Side-chain swaps in a minibinder against a J domain-containing protein

The target was a J domain-containing protein from Bilateria, possibly a single domain of it. The site was a largely helical surface that mixed aromatic and aliphatic side chains with charged ones.

Target sequence: MERAQRLSKASTRRDYFKILGLTRGANKKDVLKAYRKLAAEYHPDRFTSEAEKREAEKKFIDITAAKEVLTDQGTSKMANI

Starting 94-residue minibinder: SLRRLRLLVRALRSMYQMVENTDPDDDEVETDYRIFMRWFRYILRELRAQPMTREIRRLIREALRIAREMRIVFRRKVRRIRRRRRRRGHHRRQ

Computed backbone of the complex, before any changes:
Amino acid sequence: MERAQRLSKASTRRDYFKILGLTRGANKKDVLKAYRKLAAEYHPDRFTSEAEKREAEKKFIDITAAKEVLTDQGTSKMANI
Amino acid sequence: SLRRLRLLVRALRSMYQMVENTDPDDDEVETDYRIFMRWFRYILRELRAQPMTREIRRLIREALRIAREMRIVFRRKVRRIRRRRRRRGHHRRQ
């Protein structure tokens, strides 16, 4: 029974881990390192087309939300983004 | 776009708290600051190129205020650390 409750809560956090390309066991240092790598990789200056730049912006917003949720002690606010 | 701007302002405040509370000679903090500021400037430039509502305009003004204060604190801390390193290294090696 405890497993069913954990799966319900963990499914939202699992999506944030997936956004950062991490497994569920990743710690705070791993989250920050993944965020830094992805933020630099998806910087719009690396792309020439407007479509690619807009996708990069969407990625940056997503990885930023994931980082804020996974590193914040009060995470319920960000879970609905 | 308003929702994404609110998220960006929240992330900016989180970055400011990190800059205030952590010594910038920590390589991770300086790197995170520089990467974030490149994105922040890009997103602001794109938002300003579009018609802006009153609420968006207000949030951009708030973000610019926070970013200005954060930059001042960051540059002051980095200058103090670099000055200390130069003085110690210069005296000891010569």

All structures and outcomes were computed, not measured, with each effect judged by comparing predicted interfaces. Each trial was made from, and compared with, the best design so far, called the reference.

Trial 1 swapped isoleucine 35 to phenylalanine and tryptophan 39 to tyrosine, and was predicted to diminish binding. On the binder's second helix, Ile35 had rested on target Ala39 and Ala40. Trp39 had hydrogen-bonded to the backbone of target Ala39 while lying among target Tyr42, His43, Pro44, Ala56, Glu57 and Phe60. The variant could not be placed reliably. A smaller ring may have underfilled that pocket, or phenylalanine may have crowded the alanines.

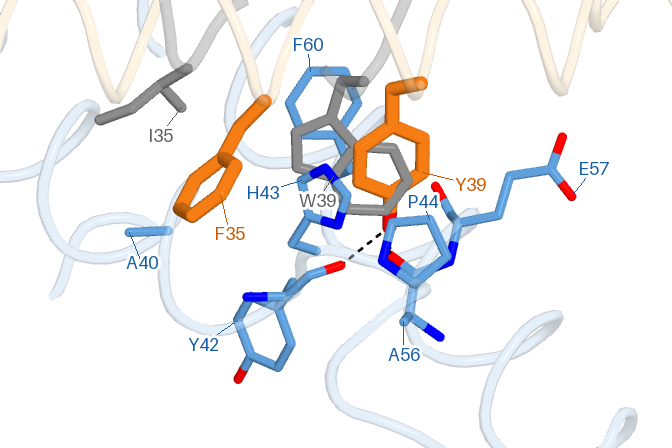
Tryptophan 39 to tyrosine and isoleucine 35 to phenylalanine, with old side chains gray, new ones orange, and target residues including Ala40, His43 and Phe60 blue. In every panel, a dashed line is a polar contact in that particular model; some don't hold up in repeat predictions, and the text doesn't count them.

In trial 2, arginine 13 to glutamine with threonine 31 to tyrosine was predicted to boost binding, and both were kept. Binder position 13 made no lasting contact either way. Thr31 had touched target Arg36, whereas Tyr31 lay on target Ala40, whose small side chain can leave room for a ring. Binder Leu7, Ala11 and Ile35 gained contacts with target Ala65, Glu68 and His43, respectively, while binder Tyr42 left target Pro44. The broader packing may explain the gain, though neither swap was tested alone.

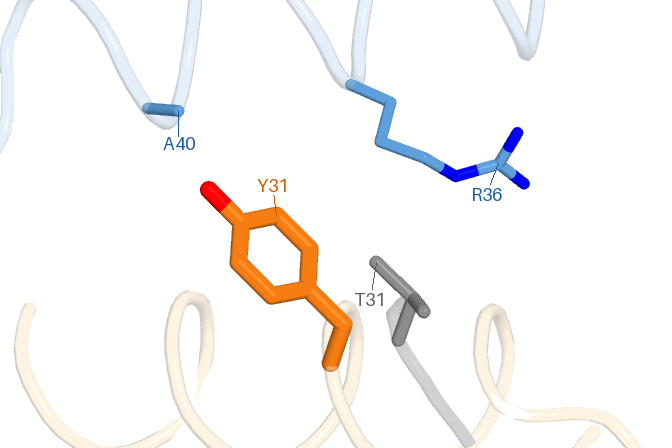
Threonine 31 to tyrosine, beside target Arg36 and Ala40.

Trial 3, serine 14 to histidine with tryptophan 39 to leucine, was predicted to be severely damaging. Binder Ser14 had hydrogen-bonded to target Glu68, and Trp39, in this reference, to the backbone of target Tyr42. No dependable binding arrangement emerged. Leucine lacks tryptophan's broad face and hydrogen-bond donor, and histidine may have been too bulky to replace serine.

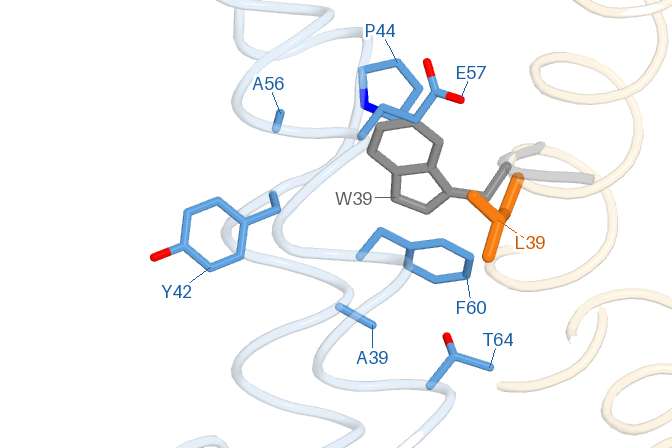
Tryptophan 39 to leucine, overlaid on the earlier pose, with target Tyr42, Pro44 and Phe60.

Trial 4 changed tyrosine 42 to phenylalanine and isoleucine 43 to valine, which was predicted to diminish binding sharply. Binder Tyr42 had leaned on target Lys53, and Ile43 on target Glu57 and Phe60. Only a hydroxyl and a methyl group were removed, yet the binder's position became uncertain. Thinner packing against Phe60 is one possible cause.

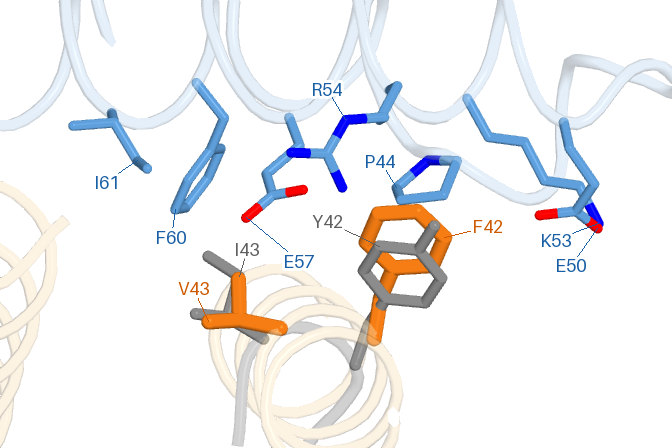
Tyrosine 42 to phenylalanine and isoleucine 43 to valine, near target Lys53, Glu57 and Phe60.

Tryptophan 39 to leucine and isoleucine 43 to histidine, in trial 5, were predicted to be highly damaging. Both original residues had covered target Glu57 and Phe60, and the variant found no convincing fit. Shrinking one and making the other polar probably disrupted a shared hydrophobic patch.

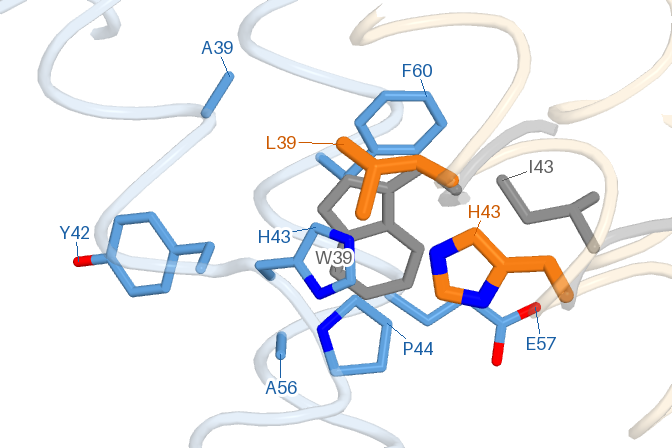
Tryptophan 39 to leucine and isoleucine 43 to histidine, with target Pro44, Glu57 and Phe60.

Trial 6 paired arginine 38 to asparagine with tryptophan 39 to valine and was predicted to diminish binding greatly. Binder Arg38 had lain against target His43 and formed a salt bridge with target Asp45. The new complex was too uncertain to interpret, but neutral asparagine cannot form that bridge, and valine would fill little of the tryptophan's pocket.

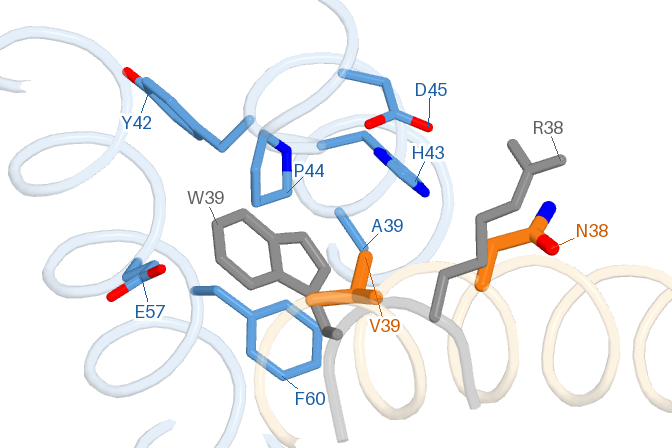
Arginine 38 to asparagine and tryptophan 39 to valine, with target His43, Asp45 and Phe60.

In trial 7, aspartate 32 to glycine with arginine 38 to leucine was predicted to be damaging. The swaps removed the charges that had paired with target Arg36 and Asp45, respectively, and the docking was left unresolved. Besides the lost salt bridges, glycine may have loosened the second helix.

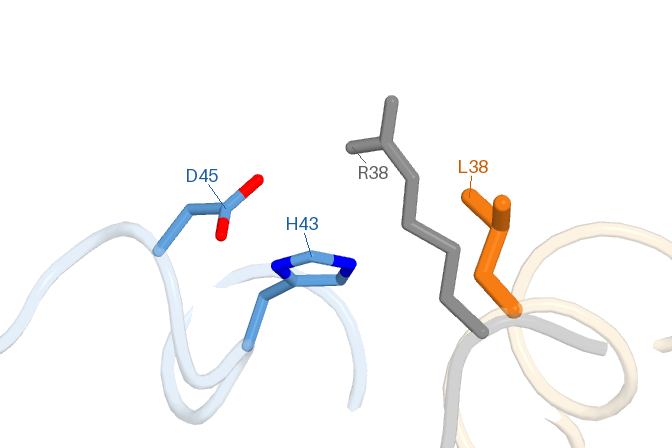
Arginine 38 to leucine, beside target His43 and Asp45.

Trial 8 swapped leucine 7 to lysine and isoleucine 43 to proline, and a large loss of binding was predicted. Leu7, on the binder's first helix, had nestled against target Thr64, Ala65 and Glu68, and Ile43 against target Glu57 and Phe60. No trustworthy placement resulted. Proline probably distorted the second helix, while lysine brought charge to a packing position.

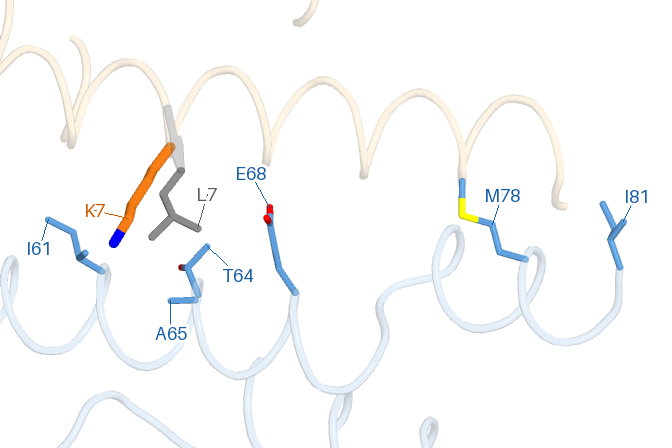
Leucine 7 to lysine, near target Thr64, Ala65 and Glu68.

Trial 9, leucine 7 to methionine with isoleucine 43 to valine, was predicted to diminish binding. The same contacts were at stake, and the binder again lacked a settled position. Both replacements were hydrophobic, which suggested that shape mattered too. Val43 also appeared in trial 4, making it a suspect, though it was never isolated.

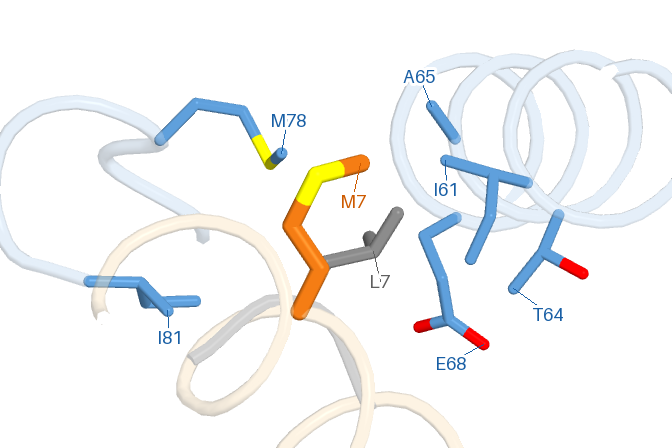
Leucine 7 to methionine, overlaid on the earlier pose, with target Thr64, Ala65 and Glu68.

In trial 10, methionine 15 to leucine with arginine 93 to histidine was predicted to boost binding greatly, giving a new reference. Neither position, on the binder's first and third helices respectively, touched the target consistently before or after. The contacts did not explain this gain.

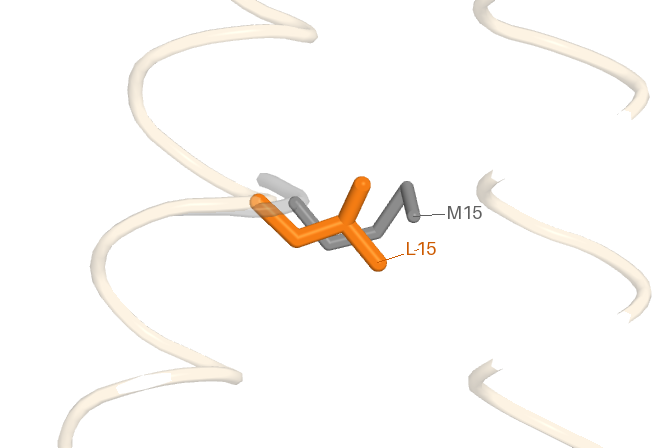
Methionine 15 to leucine, with no target residue close enough to draw.

Trial 11 combined arginine 10 to asparagine with tryptophan 39 to lysine and was predicted to be severely damaging. Binder Arg10 had formed salt bridges with target Glu68 and Asp72 and touched target Ile81. The variant had no reliable docking. Asparagine gave up the charge, and lysine was presumably a poor substitute for a flat ring beside target Pro44 and Phe60.

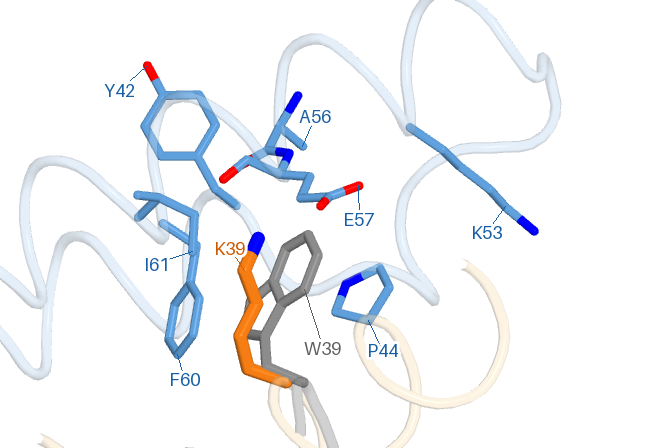
Tryptophan 39 to lysine, overlaid on the earlier pose, with target Pro44, Glu57 and Phe60.

Aspartate 32 to asparagine and tyrosine 42 to threonine, in trial 12, were predicted to be advantageous and were carried forward. Binder Asp32 had pressed against target Arg36, which Asn32 only grazed, and position 42 traded target Lys53 for Pro44. The binder also shifted: its Arg4 moved from target Ile61 to the like-charged Arg54, its Leu8 reached target Glu57, and its Leu7 left target Thr64 and Ala65. The gain may have reflected this repositioning more than any single contact.

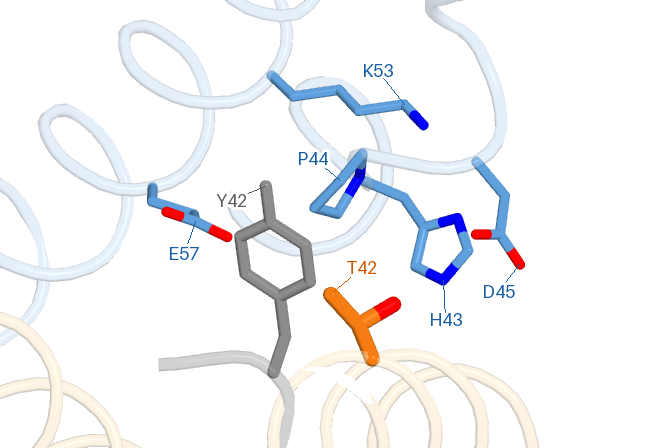
Tyrosine 42 to threonine, near target Pro44, Lys53 and Glu57.

Trial 13 swapped leucine 8 to glutamate and glutamate 46 to lysine, and was predicted to diminish binding. Binder Leu8 had contacted target Glu57 and Ile61. Glu8 still met Ile61 but set a negative charge near Glu57. Position 46 exchanged a salt bridge with target Arg54 for one with Glu57, relieving its own repulsion there. Among other changes, binder Thr42 lost target Pro44. An acid at a hydrophobic position plausibly outweighed any benefit of the new bridge.

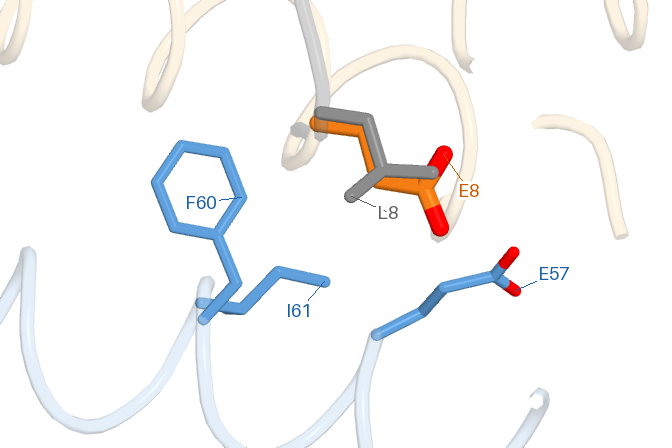
Leucine 8 to glutamate, with target Glu57, Phe60 and Ile61.

In trial 14, methionine 18 to tyrosine with arginine 45 to phenylalanine was predicted to be tolerated without clear benefit, so the reference stood. Binder Tyr18 kept methionine's contacts with target Tyr35 and Arg36 and added target Leu32. Phe45 lost the salt bridge to target Asp45 and found no regular partner. The two effects may have cancelled, or both may have been small.

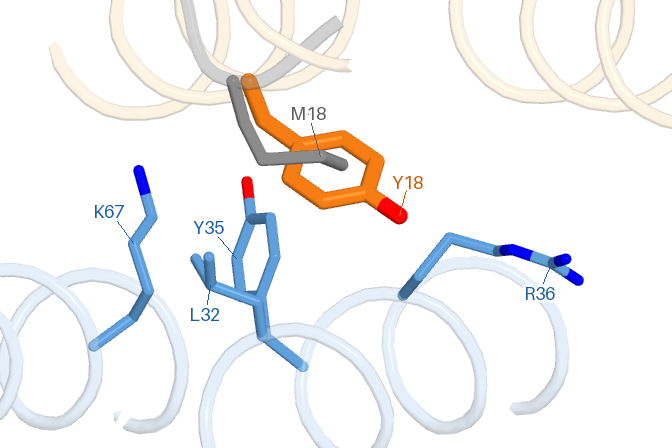
Methionine 18 to tyrosine, beside target Leu32, Tyr35 and Arg36.

Trial 15, alanine 11 to glutamate with leucine 15 to phenylalanine, was predicted to diminish binding steeply. Binder Ala11 had sat against target Phe60 and Thr64, and Leu15 by now reached target Tyr35 and Phe60. The variant could not be positioned with confidence. This close-fitting face probably lacked room for a buried charge, a larger ring, or both.

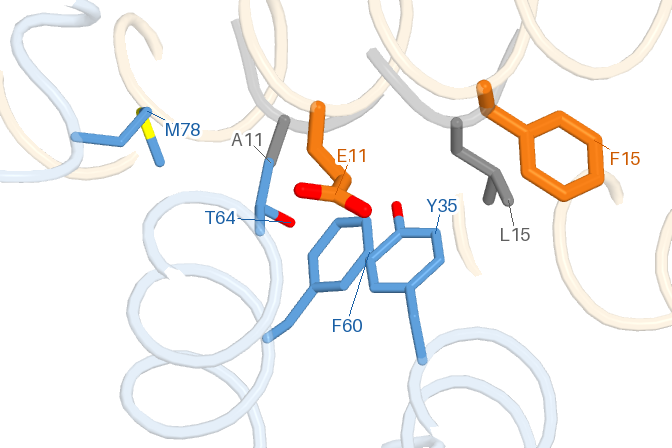
Alanine 11 to glutamate and leucine 15 to phenylalanine, overlaid on the earlier pose, with target Tyr35, Phe60 and Thr64.

Trial 16 changed tyrosine 31 to glutamate and threonine 42 to tyrosine; the pair was predicted to boost binding and was kept. Binder Tyr31 had been touching target Arg36, whereas Glu31 had no persistent contact. Thr42 had met only target Pro44, but the restored tyrosine spanned target His43, Pro44 and Glu57 and hydrogen-bonded to Arg54 and Glu57. Binder Arg10 and Trp39 lost target Lys77 and Glu57, respectively. Since trial 12 had gained while removing this tyrosine, its value probably depended on the shifted pose or the accompanying swaps.

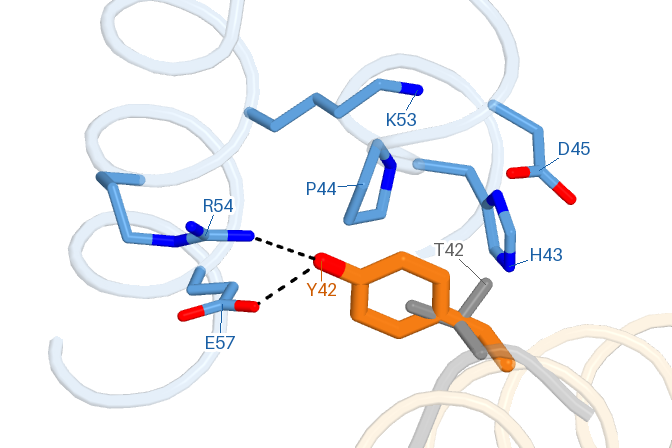
Threonine 42 to tyrosine, with target His43, Pro44, Arg54 and Glu57.

In trial 17, arginine 4 to isoleucine with glutamate 46 to histidine was predicted to leave binding about unchanged, and neither was adopted. Binder Arg4 had paired with target Glu57 and binder Glu46 with target Arg54, but each also sat near the other's like-charged partner. Ile4 instead lay on target Ile61, and His46 merely brushed Arg54. Losing attraction and repulsion together may have left little net effect.

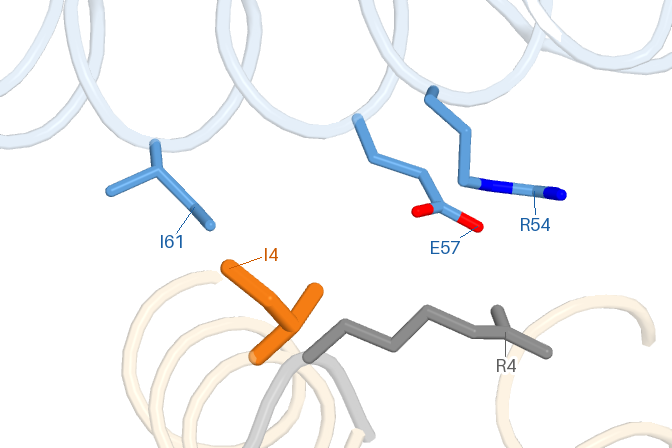
Arginine 4 to isoleucine, near target Arg54, Glu57 and Ile61.

The best design overall came from trial 16 and was predicted to bind far better than the start. It carried arginine 13 to glutamine, methionine 15 to leucine, threonine 31 to glutamate, aspartate 32 to asparagine and arginine 93 to histidine, and its interface was modelled with confidence.

Final sequence: SLRRLRLLVRALQSLYQMVENTDPDDDEVEENYRIFMRWFRYILRELRAQPMTREIRRLIREALRIAREMRIVFRRKVRRIRRRRRRRGHHRHQ

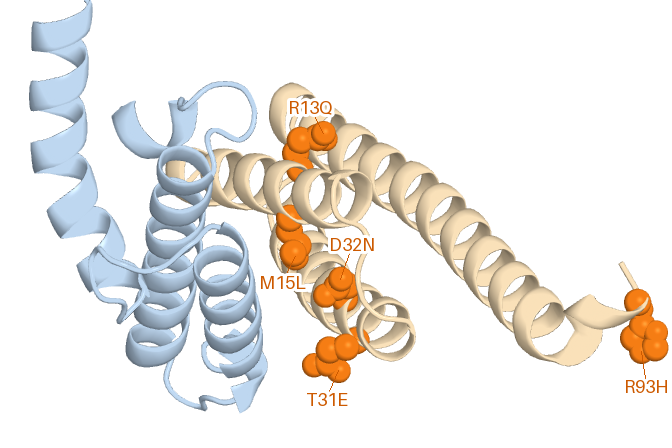
The whole final complex, with the target pale blue, the binder pale orange and side chains that differ from the start as orange spheres.

The predictions favored a binder that covers target Phe60 and its surroundings with two helices. On the second helix, they favored tryptophan at 39, against target His43, Pro44 and Phe60 and hydrogen-bonded to the target backbone. Every variant replacing it fared worse, although each carried another swap. The same held for Ile43 and Arg38, though Ile43 was not among the final contacts. In the final pose, tyrosine suited position 42, Ile35 covered target Ala40, and binder Glu28, Arg45 and Glu46 paired with target Arg36, Asp45 and Arg54, respectively, although the last two bridges appeared replaceable.

On the first helix, the predictions favored leucines at 7 and 8 against target Ile61, a small residue at 11 against Phe60 and Thr64, a small hydrogen-bonding one at 14 near Lys67 and Glu68, and leucine at 15 with methionine or tyrosine at 18 against Tyr35. As far as paired swaps could show, they disfavored charge at 7, 8 or 11, extra bulk at 14 or 15, smaller side chains at 39 or 43, and glycine or proline within the second helix.